Substitutions in a minibinder against lactoylglutathione lyase

The target is lactoylglutathione lyase from Bacillota.

Target sequence: MNLCWITLNVKNMQESLKFYNELLGIKIFRKFSPRPGVDIAMLGEEGNPKIELICSRNNNSEIQSRGISIGFEVKSLDESMEYMKSKGIVIKRGPISPSPKVKFFFIDDPDGIEIQIVENR

Starting binder: GAEYEEDDPEFQEFLKEFNKRYDRLEERIKGLDEEEQERQIRGFLSAFMAMYENFMKERRKRQQ

Folding the sequences together gives this model.
């Protein structure tokens, strides 16, 4: 059993792509509008787990992500924090370092999904 | 690349099949609550990438 993708039902595809693709640098693998009112984007490298973004006008459910955190590993946490600040991104919590080799901080995506940026040496 | 999928005949064939299945799903779930219909549609849409990969795999087998 292997993780293949995580599906996020997002309110605005353009804002989510600005966050995951432009801000976080995650590559667009595929992007489609298969029919009116449906937009789908797959982010990530070929052969690796993906983030699937779905924006559908038929989805009226309130998005709840309490208890979910999505982690992304970076080479340098300090550089990532400087980058986020330079882009006007609010650091929700952190930096936190539970050990000398591990530190992280948290931001929110456009839909309020918690994102953890982690350096693990 | 993904940027040129609109001009790809294989992708257009995939979209026709995808939308045919979407329409069949909508017909099948008409009698359910609106919330359940939304859940069924979300479940179908979430498998979009797997449907695409399977369609392309089968097409490549026919071309060999």
């Amino acid at each position: 059993m292997n993780l293949c993708w995580i599906t996020l039902n997002v309110k605005n595809m353009q804002e989510s792509l600005k966050f995951y693709n432009e801000l976080l640098g995650i590559k667009i693998f595929r992007k489609f509008s298969p029919r009116p009112g449906v937009d789908i984007a797959m982010l990530g490298e070929e052969g690796n787990p993906k983030i699937e973004l779905i924006c559908s006008r038929n989805n009226n459910s309130e998005i709840q992500s309490r208890g979910i955190s999505i982690g992304f590993e970076v080479k340098s946490l300090d550089e990532s924090m400087e980058y986020m600040k330079s882009k006007g991104i609010v650091i929700k919590r952190g930096p936190i370092s539970p050990s000398p080799k591990v530190k992280f901080f948290f931001i929110d995506d456009p839909d309020g999904i918690e994102i953890q940026i982690v350096e693990n040496r | 690349g993904a940027e040129y999928e609109e001009d790809d005949p294989e992708f257009q064939e995939f979209l026709k099949e995808f939308n045919k299945r979407y329409d069949r799903l909508e017909e099948r779930i008409k009698g359910l609550d609106e919330e359940e219909q939304e859940r069924q549609i979300r479940g179908f849409l979430s498998a979009f990438m797997a449907m695409y990969e399977n369609f392309m795999k089968e097409r490549r087998k026919r071309q060999q």

All structures here are computed, and every verdict on binding rests on a prediction about the interface, not on a measurement.

What happens if the binder's Phe11, in the first helix, goes to Gly? The substitution is predicted to be harmless. The ring packed against the target's Phe32, and glycine makes no steady contact. However, the binder's Tyr52 now reaches Phe32, and its Glu26 forms a salt bridge with the target's Arg35, which may compensate. The starting design remains the incumbent, the best so far.

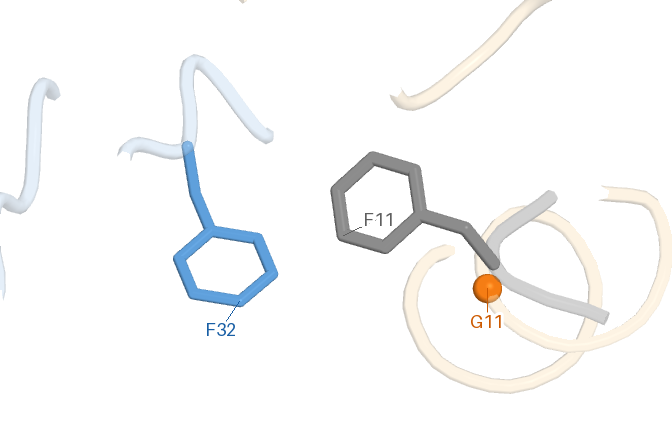
Phe11 to Gly beside the target's Phe32, with the old side chain in gray, the new in orange and the target in blue. The close-ups each come from a single predicted structure, whose polar contacts are dashed; only those that persist from model to model count as bonds in the text.

How does a candidate fare with Glu6 to Tyr in the opening loop and Ser46 to Asn in the second helix? The modelled interaction gets stronger. Glu6 had no steady partner, whereas Tyr6 hydrogen-bonds to the backbone of the target's Ser33. Ser46 rested on the target's Thr7, while the longer Asn46 just grazes Thr7, Asn9, Glu52 and Ile54. The binder's Met49 and Tyr52 also add packing. Neither substitution can be credited alone, and both enter the new incumbent.

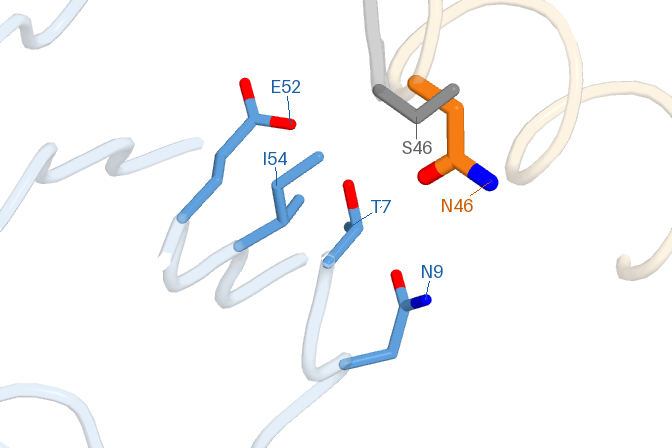
Ser46 to Asn with the target's Thr7, Asn9, Glu52 and Ile54.

What about Ala2 to Pro, near the start of the binder? The prediction hardly moves. Alanine only brushed the target's Lys31, and proline lies against both Arg30 and Lys31, but the binder's Glu5 loses its salt bridge to Arg30. The two effects may cancel, and Ala2 stays.

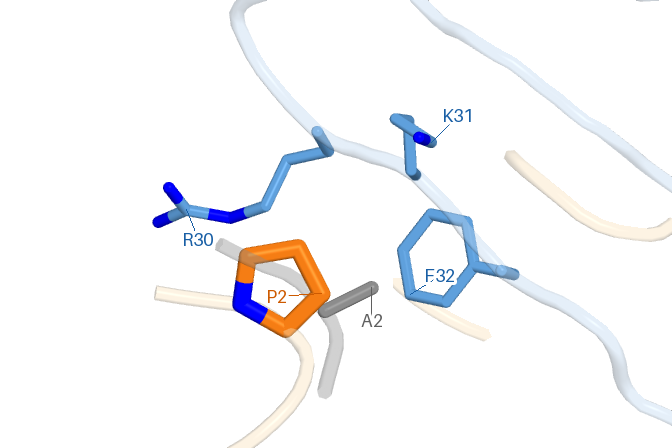
Ala2 to Pro with the target's Arg30, Lys31 and Phe32.

Suppose the second helix takes Glu38 to Arg, Asn46 to Leu and Tyr52 to Phe: what follows? The result is a predicted loss. Glu38 hydrogen-bonded to the target's loop at Asn60 and Ser61, whereas arginine merely leans on Asn58. Leu46 packs against the target's Thr7. Phe52 keeps its packing on the target's Arg30 and Phe32 and adds Met42, but has no hydroxyl to bond to Arg30. The lost hydrogen bonds are a plausible cause, though the blame cannot be divided. The incumbent stands.

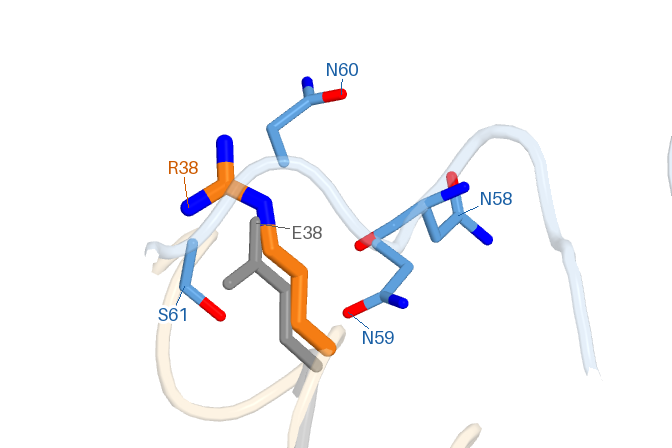
Glu38 to Arg beside the target's Asn58, Asn59, Asn60 and Ser61.

What does one added hydroxyl do, in Phe48 to Tyr on the second helix? It is predicted to be harmful. Phenylalanine sat against the target's Phe32, Pro34 and Ile40. Tyrosine no longer reaches Pro34, and the binder's Tyr52 loses touch with Phe32. A polar tip probably fits poorly on this hydrophobic patch, and Phe48 is kept.

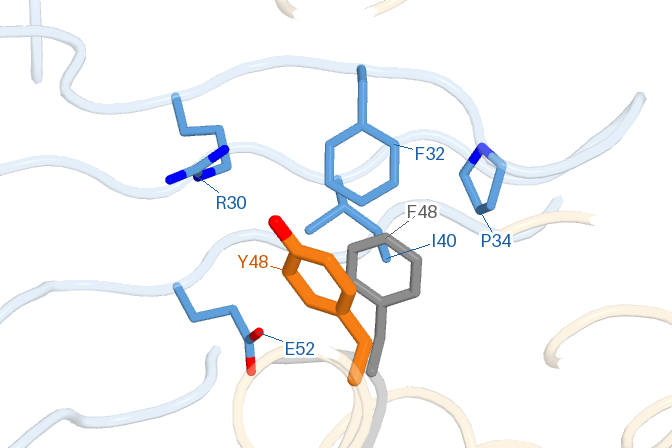
Phe48 to Tyr among the target's Arg30, Phe32, Pro34, Ile40 and Glu52.

How does the opening loop respond to Tyr4 to Asp with Tyr6 to Glu? The modelled interaction stays about level. Position 4 has no steady contact either way, and Glu6 gives up the hydrogen bond to the target's Ser33. That bond therefore looks dispensable here, which hints that Asn46 mattered in the earlier gain without proving it. Neither substitution is adopted.

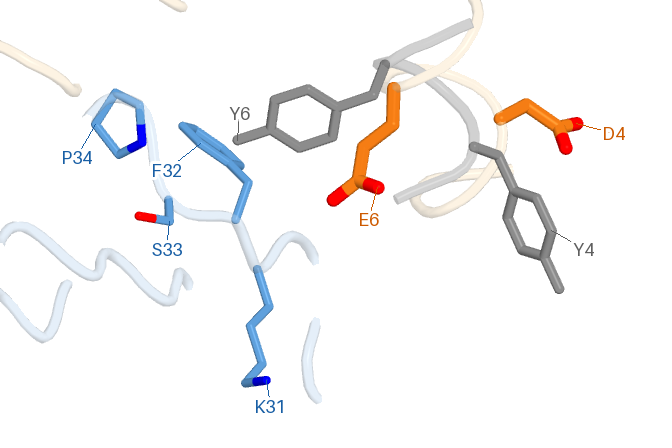
Tyr6 to Glu and Tyr4 to Asp near the target's Lys31, Phe32, Ser33 and Pro34.

What if the binder's Phe11 goes to Ile? The modelled interaction gets weaker. Phenylalanine lay against the target's Phe32, but this candidate cannot be placed reliably, so its contacts offer no explanation. Glycine was tolerated here in the starting design, so loss of the ring is not the whole story. Isoleucine's branched shape, or the changed background, may matter. Phe11 stays.

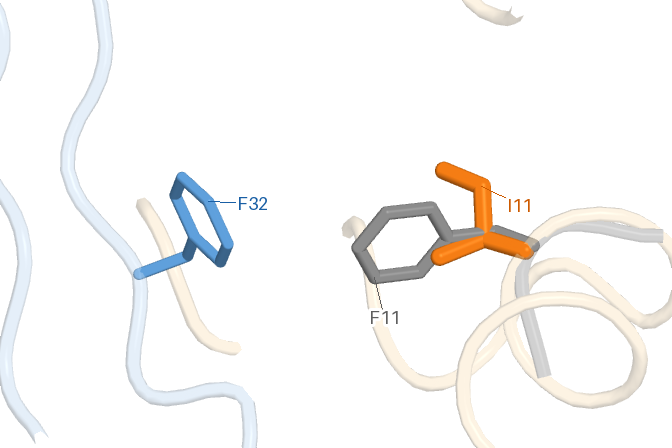
Phe11 to Ile beside the target's Phe32.

Does Asp7 to Glu, in the binder's opening loop, make a difference? None of note is predicted. The side chain lengthens and keeps its charge, and neither version has a steady partner on the target. The incumbent is unchanged.

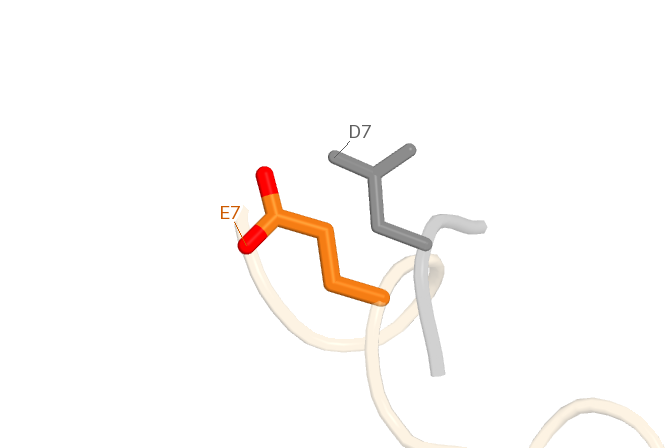
Asp7 to Glu, with no target residue close enough to draw.

And Tyr52 to Leu, in the second helix? This proves neutral in the model. Tyrosine hydrogen-bonded to the target's Arg30 and packed against Arg30 and Phe32, while leucine settles on Phe32 and Met42. The binder's Tyr6 and Leu15 also reach Phe32, although its Arg42 loses a hydrogen bond to the target's Asn59. Hydrophobic packing seems able to replace the polar link, but with no advantage, so Tyr52 remains.

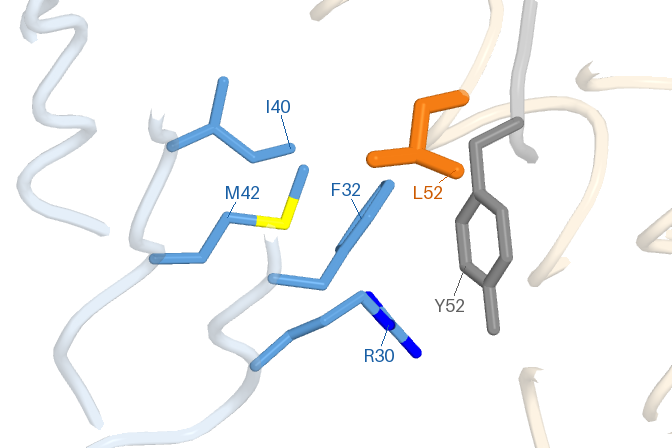
Tyr52 to Leu with the target's Arg30, Phe32, Ile40 and Met42.

What comes of Tyr22 to Thr, in the first helix? The predicted loss is large. Tyrosine lay against the target's Arg35, and the threonine candidate has no trustworthy bound arrangement. An aromatic face suits arginine's flat, charged end, and a short, branched side chain probably cannot replace it. The incumbent keeps Tyr22.

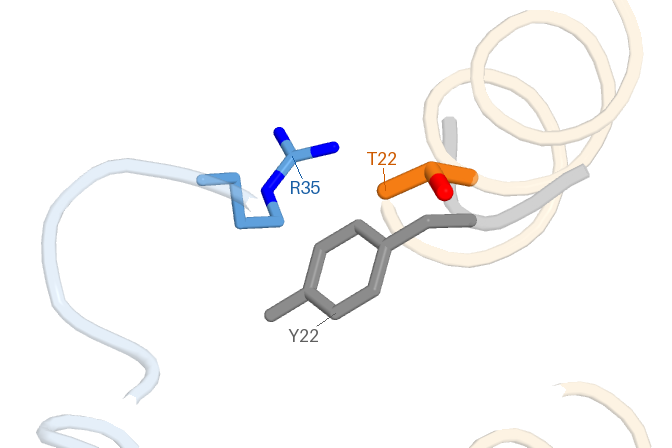
Tyr22 to Thr beside the target's Arg35, with the candidate laid onto the earlier design's pose.

How do Tyr6 to Asp, Tyr22 to Gln and Glu38 to Leu work together? The modelled interaction becomes far weaker, and the binder's position is uncertain. The original residues engaged the target at Ser33, at Arg35, and at Asn60 and Ser61, respectively. Glutamine has no ring, and leucine's side chain cannot hydrogen-bond. The result fits a need for an aromatic residue at 22, but does not isolate it. All three are dropped.

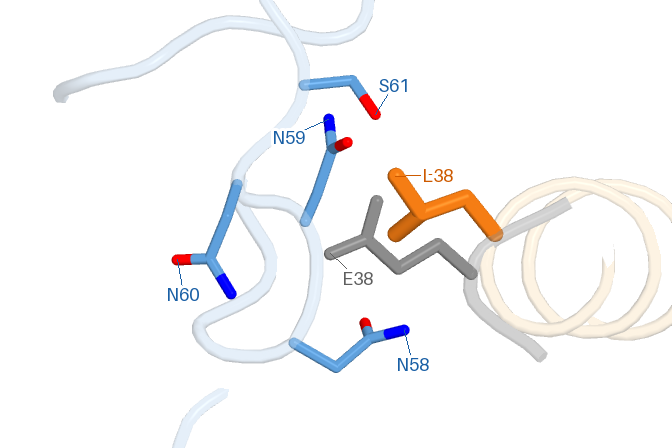
Glu38 to Leu near the target's Asn58 to Ser61, with the candidate laid onto the earlier design's pose.

What of Gly1 to Ser and Ala2 to Pro at the binder's tip, with Ala47 to Ser in the second helix? Together they bring a predicted gain. None of the new residues touches the target steadily, and position 2 even loses its light touch on Lys31. The one addition is the binder's Arg42 against the target's Ile63, so the contacts explain little. Pro2 alone made no difference earlier. All three pass into the new incumbent.

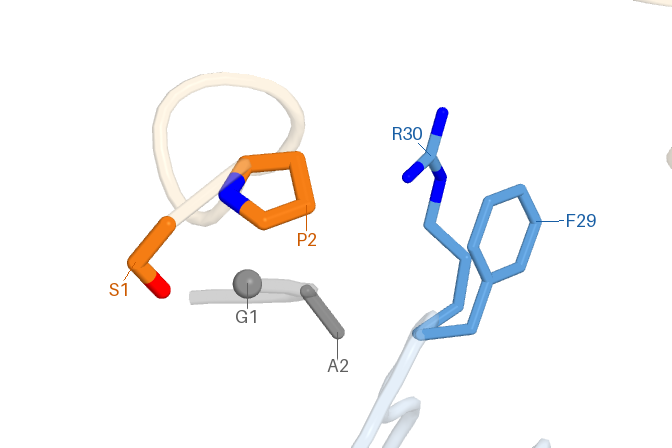
Ala2 to Pro and Gly1 to Ser near the target's Phe29 and Arg30, with the old binder laid onto the new pose.

Where do Pro2 to Glu, Tyr6 to Glu and Tyr22 to Phe lead? The combination is predicted to be harmful. Neither glutamate finds a steady partner, and the bond to the target's Ser33 goes. Phe22 still lies against the target's Arg35, but the binder's Asn19 loses its hydrogen bond to that arginine. Extra negative charge or the missing hydroxyl could be responsible, and this candidate cannot distinguish them. The incumbent holds.

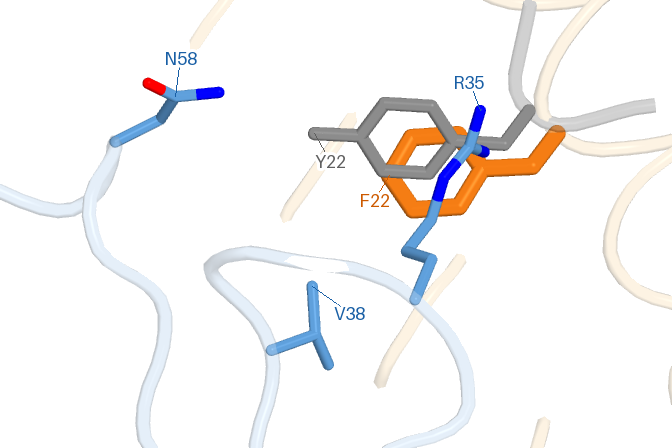
Tyr22 to Phe with the target's Arg35, Val38 and Asn58.

What happens with Glu38 to Arg and Leu45 to Tyr, both in the second helix? Predicted binding weakens. Arginine only skims the target's Asn58 and Asn60, losing glutamate's hydrogen bond to Asn60. Tyr45 meets the target's Val38 and Ile54 as leucine did, while the binder's Phe48 loses contact with Pro34. Both Arg38 candidates have now fallen short, which casts suspicion on it, though tyrosine's bulk may contribute. Neither substitution is kept.

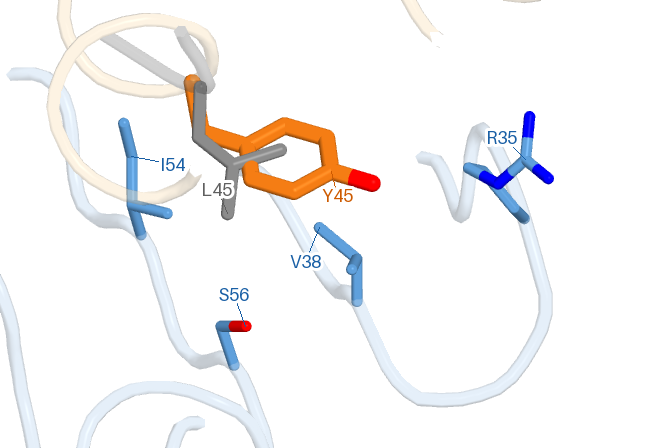
Leu45 to Tyr with the target's Arg35, Val38, Ile54 and Ser56.

What does Tyr4 to Pro do in the opening loop? It is predicted to be helpful. Tyrosine had no steady contact, whereas proline's backbone hydrogen-bonds to the target's Arg30. The binder's Glu3 now packs against the target's Phe29 and forms a salt bridge with Arg30, as Glu5 loses its own. Proline restricts the backbone, and may hold the loop in a shape that suits this strand. This candidate becomes the incumbent.

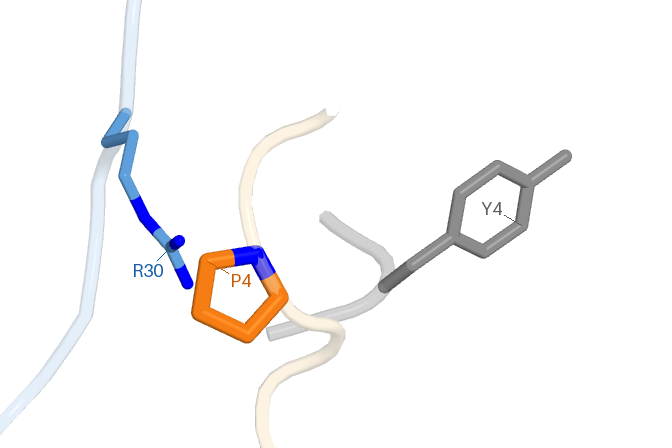
Tyr4 to Pro beside the target's Arg30, with the old binder laid onto the new pose.

And Gly43 to Arg, in the second helix? The modelled interaction strengthens. Neither residue has a steady target contact, and the only addition is the binder's Glu38 packing against the target's Ser61. Arginine favors a helix much more than glycine does, so it may steady the one carrying Glu38, though the contacts cannot establish this. Arg43 joins the incumbent.

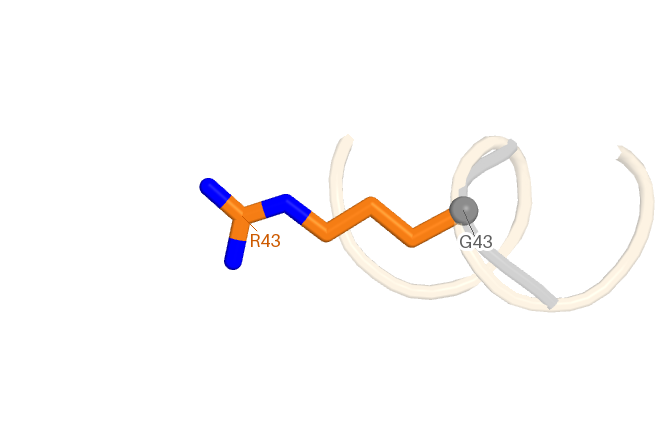
Gly43 to Arg, with no target residue close enough to draw.

How does a candidate with Pro4 to Gln, Leu15 to Phe and Glu38 to Tyr compare? It suffers a large predicted loss. Gln4 lets go of the target's Arg30, and the binder's Glu3 and Tyr6 lose their links to Phe29, Arg30 and Ser33. Phe15, in the first helix, keeps the target's Pro34 and adds Phe32. Tyr38 bonds to the target's Asn60 but gives up Asn59 and Ser61. Two separate regions loosen at once, so no single substitution takes the blame, and none is retained.

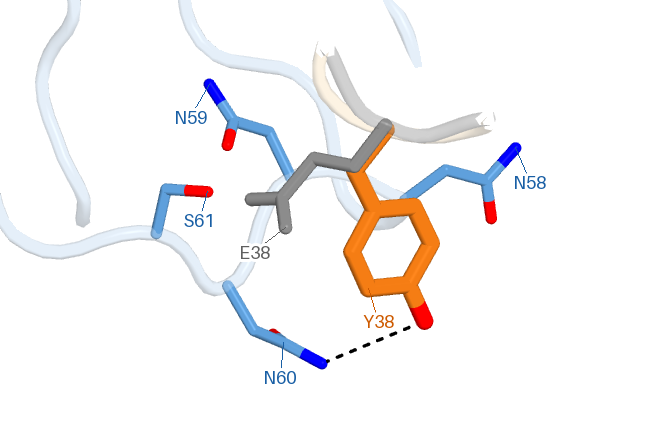
Glu38 to Tyr beside the target's Asn58, Asn59, Asn60 and Ser61.

The best design overall is thus the incumbent carrying Ser1, Pro2, Pro4, Tyr6, Arg43, Asn46 and Ser47. Its interface is modelled with confidence, and its predicted interaction is far stronger than the starting binder's.

Final binder: SPEPEYDDPEFQEFLKEFNKRYDRLEERIKGLDEEEQERQIRRFLNSFMAMYENFMKERRKRQQ

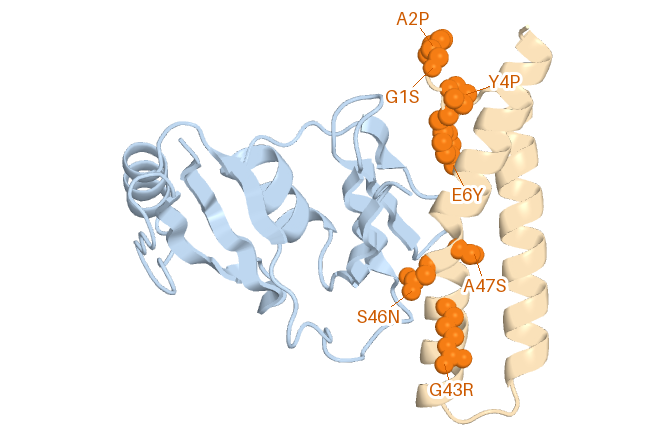
The whole final complex, with the target in pale blue, the binder in pale orange and side chains that differ from the start as orange spheres.

What, then, does this target want? On its strands, the predictions favor hydrophobic side chains from the binder's second helix: Leu45 against the target's Val38 and Ile54, Phe48 against Phe32, Ile40 and Met42, and Met49 and Ala50 against Trp5. Binder position 52 accepts tyrosine or leucine. Around the target's Pro34 and Arg35, the favored design uses Leu15 and Phe18 to cover the proline, and the ring of Tyr22, a hydrogen bond from Asn19 and a salt bridge from Asp23 to hold the arginine.

At the polar edges, the predictions favor hydrogen-bonding partners: the binder's Glu38 for the target's Asn60 and Ser61, Arg42 for Asn59, and Asn46 for Asn9. They also favor proline at binder position 4, which accompanies Glu3's salt bridge to the target's Arg30, and arginine over glycine at 43, despite its lack of direct contact.

They disfavor threonine at binder position 22 most clearly, along with tyrosine at 48 and isoleucine at 11. Replacing Glu38 also calls for caution, since every candidate that did so was predicted to bind more weakly, though each carried other substitutions too.